Scientist: The target is a transcriptional regulator from Halobacteriales, possibly just one domain of it: MSEVDDAILEFLHALGRPGGAQVALPPRPIWYHLVNELETLDKSPATFSRRLKQLTERGLLEMRDENAAYYRISETGLAYLDGEITAEQLLLSEE

The starting binder is an antibody Fv: VH: QVQLVQSGGGVVQPGRSLKLSCLASGYTGRPYFMNWVKQRPGRGLEWIGRISMESGTLHYNQDFKDRFTISRDKSKNTLYLQMNSLRPEDTAVYYCARGGHFYLDDWGQGTLVTVSS VL: DIQMTQSPSTLSASVGDRVTITCKASENIYFALSWYQQKPGKAPKLLIYGAGNLHTGVPSRFSGSGSGTDFTLTISSLQPDDFATYYCGQYVRKVYTFGQGTKVEVK

Co-folded model of the target and the binder:
Amino acid sequence: MSEVDDAILEFLHALGRPGGAQVALPPRPIWYHLVNELETLDKSPATFSRRLKQLTERGLLEMRDENAAYYRISETGLAYLDGEITAEQLLLSEE
Amino acid sequence: QVQLVQSGGGVVQPGRSLKLSCLASGYTGRPYFMNWVKQRPGRGLEWIGRISMESGTLHYNQDFKDRFTISRDKSKNTLYLQMNSLRPEDTAVYYCARGGHFYLDDWGQGTLVTVSS
Amino acid sequence: DIQMTQSPSTLSASVGDRVTITCKASENIYFALSWYQQKPGKAPKLLIYGAGNLHTGVPSRFSGSGSGTDFTLTISSLQPDDFATYYCGQYVRKVYTFGQGTKVEVK
């Protein structure tokens, strides 16, 4: 996994559950906060869109609605951040 | 989990140099940053900088950038702090700390550096 | 750099008390705040990350709240093990800064 991937997961996890629901965001606000406001990363919006798609395909993110690109961290993503699942274990589970 | 074991401290005269080490061990499951944090006796915490163990990307507190250099040996999972032109105000405990982008979740035991006046 | 100001600097409390420590950032840091506990002669220990997320193994009597510039650490019922110095820290724009610390001491 990459530093970009970890930053996305850490950001979405840290937003937590205001009002009881896990926060989900579209790609542009995620890029905006991590690159423009927090300056955690120095990557393009296109890079973010690609990584969000890959993280979703790997099960670390999930889309709130299949017709809208609103991403939130999944239970698998939380397990990865906590060290319960390794990057190698995620690769072995890929098809 | 991650264990951080520090070494390399001691007593040095002003103007001299010292290199601190921090050995990381344990299974993490993701990329991480290694950080150095200074704590003067009876004072608060002051971040020195960090390095990505994967990419080698560096970020420094500007107050330390001219005299302190952070490096790592990826093959040995070892973090280093090179401290040059030491001053009495550099007398402190120096911590290494592992973290993600937003927090420091594992800390070494600390290494005391004493710069005698 | 973003400055972090903690209040109070020192707090006297008894076992069983509800303890509240505040941390104020000089500019918006969103959720990018963590809380650390440090006992004399020991390394700091992460308690809270992302303003309100409890780190693994931290007792549930600890909680964090806030966003933007104003943040709070609460200990719901102080225990003997909780007498320590507490630091907030932030990482925005690739620079960590810490508050000056709050010492929680007996009575």

Where do they meet?

Colleague: Along a helix spanning E3 to L15, a patch from H33 to T40, and a stretch around Y80 and L81. Acidic residues surround a hydrophobic surface formed by F11, L34 and L38. Target residues carry no prefix, while H: and L: mark the antibody's heavy and light chains, each numbered sequentially. Every structure and every change in binding here is computed, not measured.

Scientist: Take R to Y at position H:30, G to N at H:100 and I to V at L:29. The arginine forms salt bridges with D6 and E10 and touches Y80 and L81; the other two graze E10 and L38, respectively. Would the complex be more or less stable?

Colleague: About equally stable, by prediction. H:Y30 lies against D6, Y80 and L81 and hydrogen-bonds to E10, which H:N100 also touches. These contacts may offset the lost salt bridges. The starting design remains the baseline, the best so far.

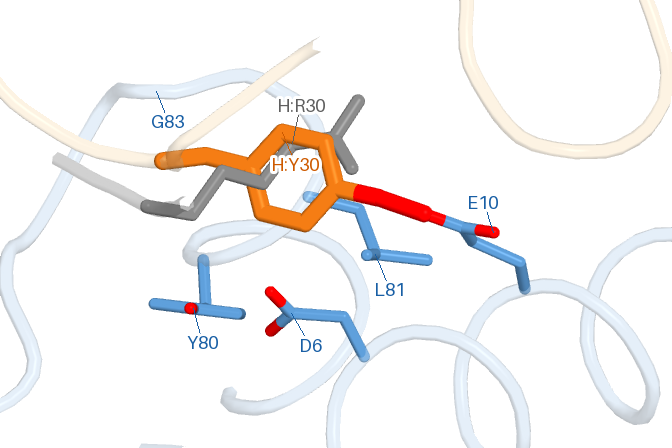
R to Y at H:30 near D6, E10, Y80 and L81, with the old side chain gray, the new one orange and target residues blue. The close-ups each come from a single predicted structure, whose polar contacts are dashed; some don't hold up in repeat predictions, and the text doesn't count them.

Scientist: H:Y32 has no steady contact with the target. Does binding survive Y to R at position H:32 intact?

Colleague: Yes, it is predicted to stay about the same, so the baseline stands. H:R32 pairs with E10 and hydrogen-bonds to the L81 backbone, but H:R30 loses both salt bridges. The arginines seem to compete for one acidic spot.

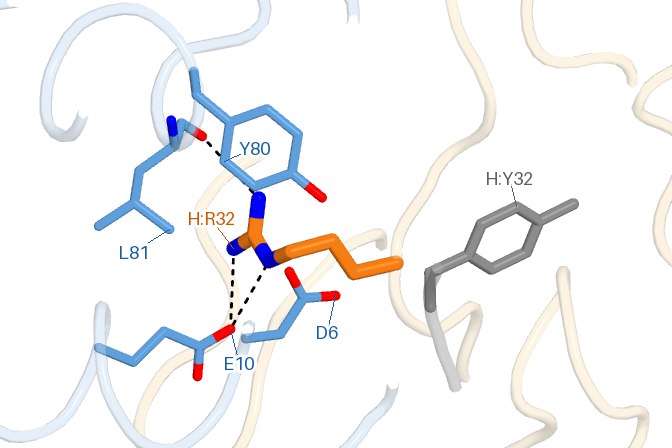
Y to R at H:32, with D6, E10, Y80 and L81.

Scientist: Consider P to I at position H:31, E to K at H:54 and F to Q at H:102. The proline touches M1 and S2, the glutamate grazes E3, and the phenylalanine nestles against E10, F11, L34, L38 and T40. Is the target held more firmly?

Colleague: No, far less firmly in the prediction, and the swaps are dropped. No reliable binding arrangement emerges. I suspect polar glutamine is a poor substitute for a ring on that hydrophobic patch, but any of the three could contribute.

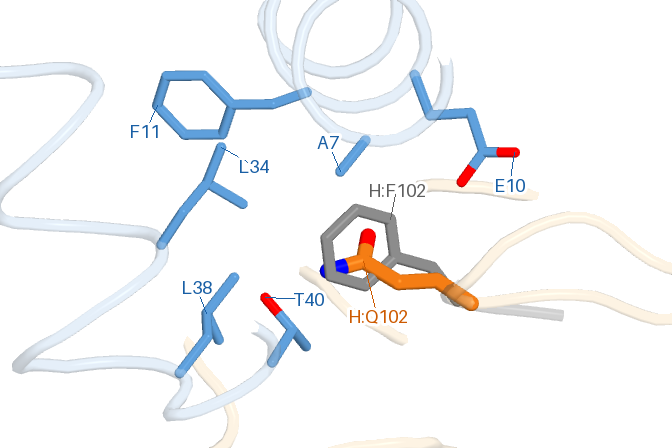
F to Q at H:102, with F11, L34, L38 and T40.

Scientist: Another mutant has G to T at position H:29, F to R at H:102 and N to S at L:53. Besides that same ring, it replaces a glycine brushing T86 and A87 and an asparagine brushing H13 and A14. Describe the change in predicted affinity.

Colleague: Predicted affinity falls sharply, again without a trustworthy pose, and the baseline stays. Burying a charge among hydrophobic residues is usually costly. Both mutants that lose H:F102 fare badly, which implicates it, though neither isolates it.

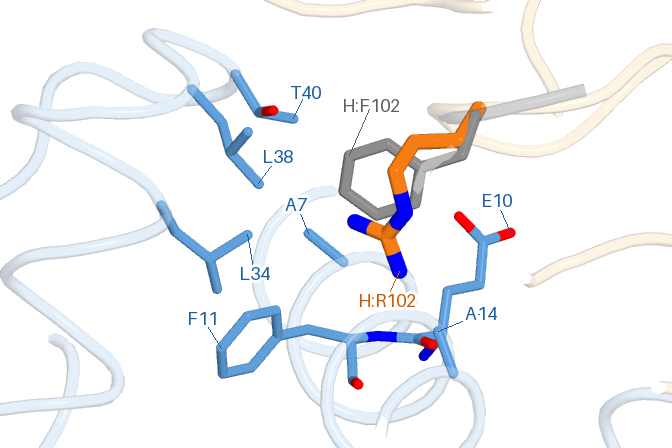
F to R at H:102, with F11, A14, L34 and L38.

Scientist: Combine R to Y at position H:30, Y to R at H:32 and F to M at H:33. Of the old residues, H:R30 holds D6 and E10, H:Y32 lacks steady contacts, and H:F33 skims E3. Does that make a better binder?

Colleague: Yes, a predicted gain, and this becomes the baseline. The pose shifts: H:R32 pairs with E10 and contacts D6, Y80 and L81, while H:Y30 has no lasting contact and H:M33 still skims E3. H:R50 gains a salt bridge to E3 as other hydrogen bonds there vanish, and H:T28 bonds to the G83 and E84 backbone. Perhaps a lone arginine at H:32 seats the loop better, but the credit belongs to the combination.

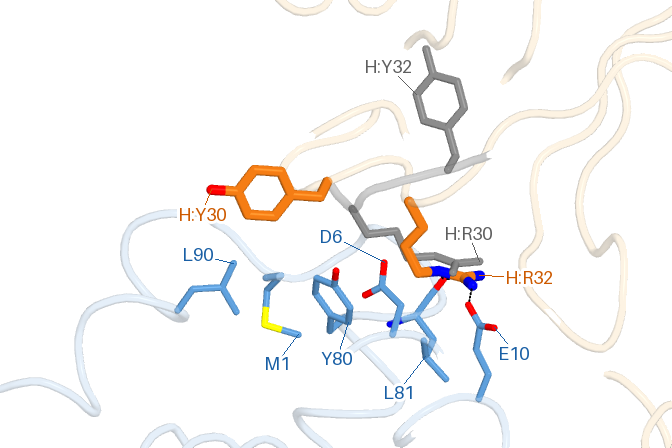
R to Y at H:30 and Y to R at H:32, with D6, E10, Y80 and L81.

Scientist: What about T to K at position H:28 with Y to T at L:30? The threonine hydrogen-bonds to the backbone from G83 to I85, and the tyrosine rests on E37 and L38. More or less stable?

Colleague: More stable, as modelled, so both carry forward. H:K28 keeps a backbone bond to G83 and lies against E84, while L:T30 touches E37. H:F102 also reaches A14, and H:Y103 bonds to H13. Positive charge near E84 or less bulk near E37 might help; their effects can't be separated.

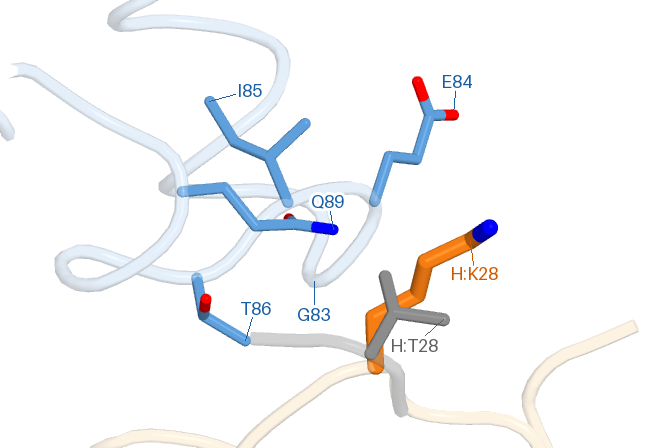
T to K at H:28, with G83, E84, I85 and T86.

Scientist: L:V92 sits against L38. Does binding survive V to A at position L:92 intact?

Colleague: Yes, and it is predicted to improve, giving a new baseline. Alanine still touches L38. Elsewhere, H:R32 adds a salt bridge to D6, H:M33 meets D6, and H:H59 bonds to E3. The smaller side chain may let the whole antibody settle more comfortably.

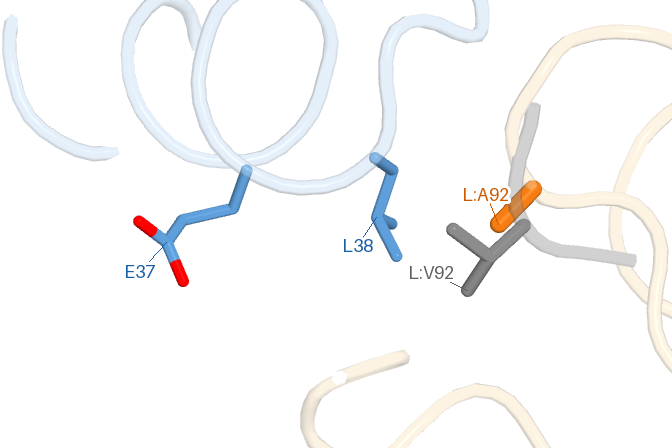
V to A at L:92, with E37 and L38.

Scientist: Now take A to W at position L:32 and R to H at L:93. The alanine touches L38; the arginine bonds to the E37 and L38 backbone and forms a salt bridge with E39. Is the grip firmer than the baseline's?

Colleague: No, the predicted grip is much weaker, and neither is kept. L:W32 lands on F11, A14 and L15, L:H93 loses steady contact, and the heavy chain's recent gains at D6 and E3 disappear. The bulky ring may pry the partners apart, though both swaps are suspects.

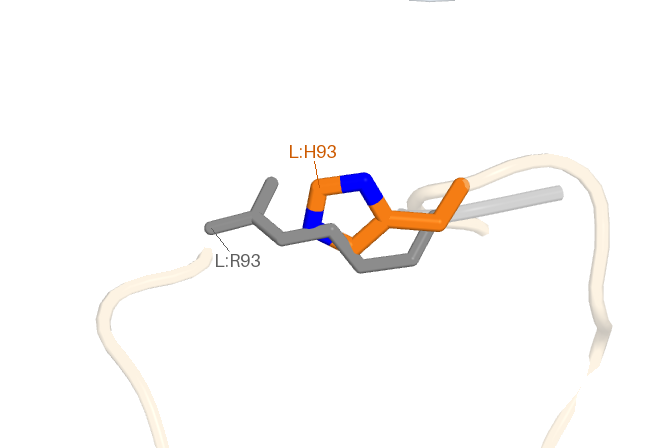
R to H at L:93, with the old binder laid onto the new pose and no target residue close enough to draw.

Scientist: How does predicted affinity respond to R to H at position L:93 alone, replacing that arginine at E37, L38 and E39?

Colleague: It falls, though less steeply, so arginine stays. Histidine keeps the backbone-to-backbone bond with L38 and hydrogen-bonds to E39, but the salt bridge and the other backbone bonds go. Shorter and mostly uncharged, it probably cannot do both jobs.

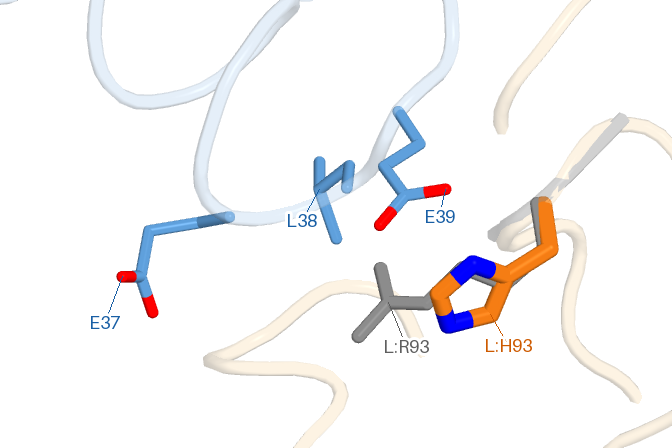
R to H at L:93, with E37, L38 and E39.

Scientist: And does A to W at position L:32 alone, where alanine meets L38, make a better binder?

Colleague: No, a far worse one by prediction, and it is dropped. Tryptophan touches F11, A14, L15 and L38, but L:F31 loses F11 and L:N28 loses its bond to E37. It apparently crowds a surface its neighbor already covers, so touching more residues need not mean fitting better.

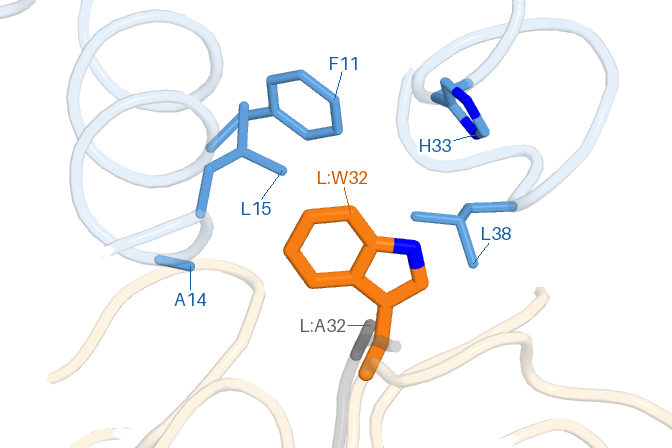
A to W at L:32, with F11, A14, L15 and L38.

Scientist: Suppose F to Y at position L:31 goes in with N to R at L:53. The phenylalanine covers F11, A14 and L15, and the asparagine bonds to the A14 backbone. More or less stable?

Colleague: The modelled complex is less stable, so the baseline holds. L:Y31 retains only L15, L:R53 touches G16 without that bond, and H:F102 loses A14. Either a hydroxyl on the hydrophobic patch or the missing hydrogen bond could be responsible.

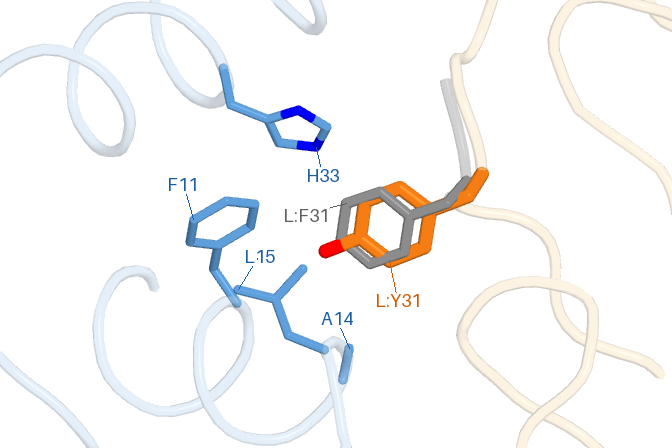
F to Y at L:31, with F11, A14 and L15.

Scientist: Does binding survive S to D at position H:52, I to V at L:29 and R to H at L:93? The serine has no regular partner, the isoleucine grazes L38, and the arginine holds E37 through E39.

Colleague: No, it is predicted to weaken, and nothing carries forward. H:D52 only brushes E3, L:V29 still grazes L38, and L:H93 again lacks the salt bridge. The histidine swap is unfavorable alone, so it may be explanation enough.

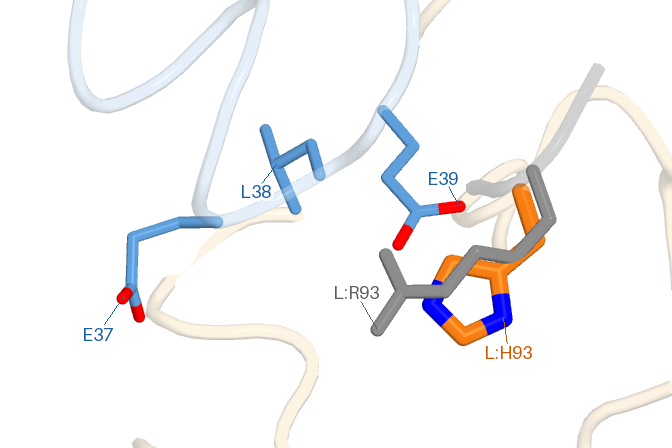
R to H at L:93 in the triple mutant, with E37, L38 and E39.

Scientist: I'm curious about M to F at position H:33, S to D at H:52 and H to Q at L:55. Methionine touches E3 and D6, while the others make no steady contact. Is the target bound more firmly?

Colleague: No, about as firmly in the prediction, leaving the baseline unchanged. H:F33 keeps both contacts, and the other two stay clear. H:R32 loses its E10 salt bridge and L81 bond while gaining a bond to the M1 backbone. The contacts don't really explain why that costs so little.

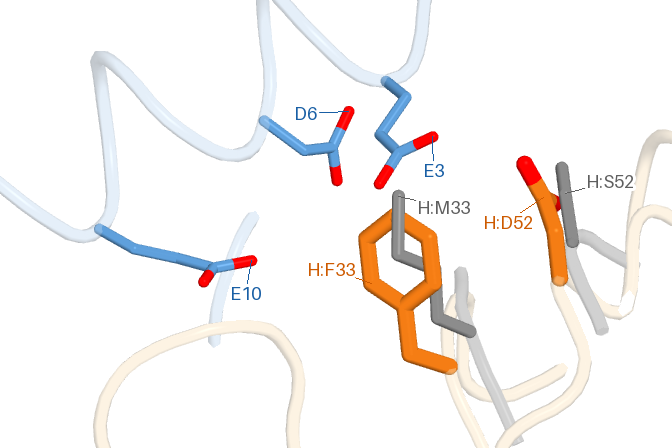
M to F at H:33 and S to D at H:52, with E3, D6 and E10.

Scientist: Describe the predicted affinity with just M to F at position H:33, beside E3 and D6.

Colleague: Predicted affinity holds steady, and methionine stays. Phenylalanine touches the same two residues, so either seems to fit. That suggests the methionine contributes little to the earlier three-swap gain.

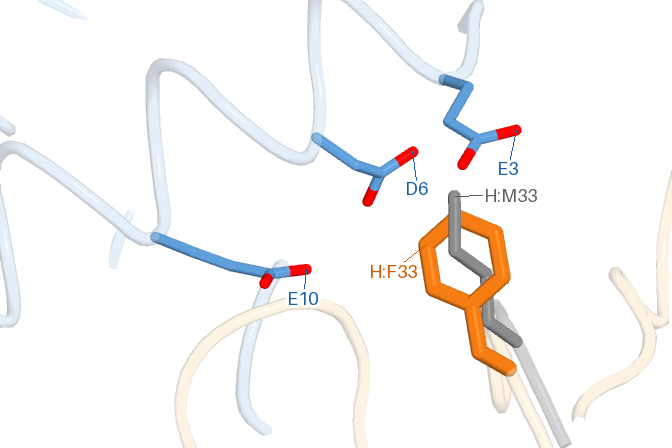
M to F at H:33, with E3, D6 and E10.

Scientist: H:Y103 now leans on H13. Does Y to F at position H:103 make a better binder?

Colleague: No, it's much the same by prediction, so tyrosine remains. Phenylalanine also leans on H13, suggesting the hydroxyl is dispensable.

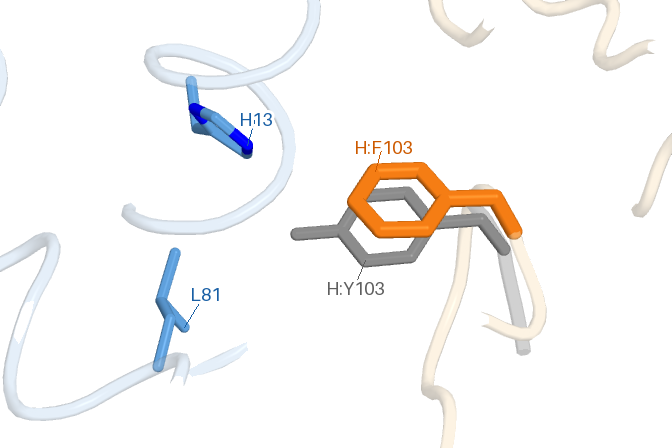
Y to F at H:103, with H13 and L81.

Scientist: Which design is best overall?

Colleague: The one carrying H:K28, H:Y30, H:R32, H:M33, L:T30 and L:A92. It has a confidently modelled interface and is predicted to bind far better than the start: VH: QVQLVQSGGGVVQPGRSLKLSCLASGYKGYPRMMNWVKQRPGRGLEWIGRISMESGTLHYNQDFKDRFTISRDKSKNTLYLQMNSLRPEDTAVYYCARGGHFYLDDWGQGTLVTVSS VL: DIQMTQSPSTLSASVGDRVTITCKASENITFALSWYQQKPGKAPKLLIYGAGNLHTGVPSRFSGSGSGTDFTLTISSLQPDDFATYYCGQYARKVYTFGQGTKVEVK

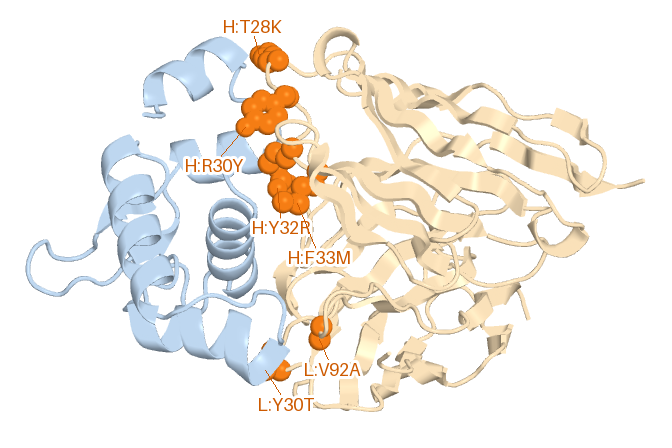
The whole final complex, with the target pale blue, the binder pale orange and side chains that differ from the start as orange spheres.

Scientist: So what does this target want?

Colleague: The predictions favor a snug hydrophobic center ringed by positive charge. Phenylalanines at H:102 and L:31 cover F11, A14, L15, L34 and L38, although neither is swapped alone. Arginine at L:93 serves E39 and the nearby backbone. Arginine at H:32 serves D6 and E10, apparently best without a rival at H:30, while H:R50 meets E3 and H:K28 lies by E84. Small side chains suit L:32 and L:92, beside L38. H:33 accepts methionine or phenylalanine, and H:103 tyrosine or phenylalanine.

The predictions argue against tryptophan at L:32, histidine at L:93 and, more tentatively, polar or charged replacements for the two central phenylalanines.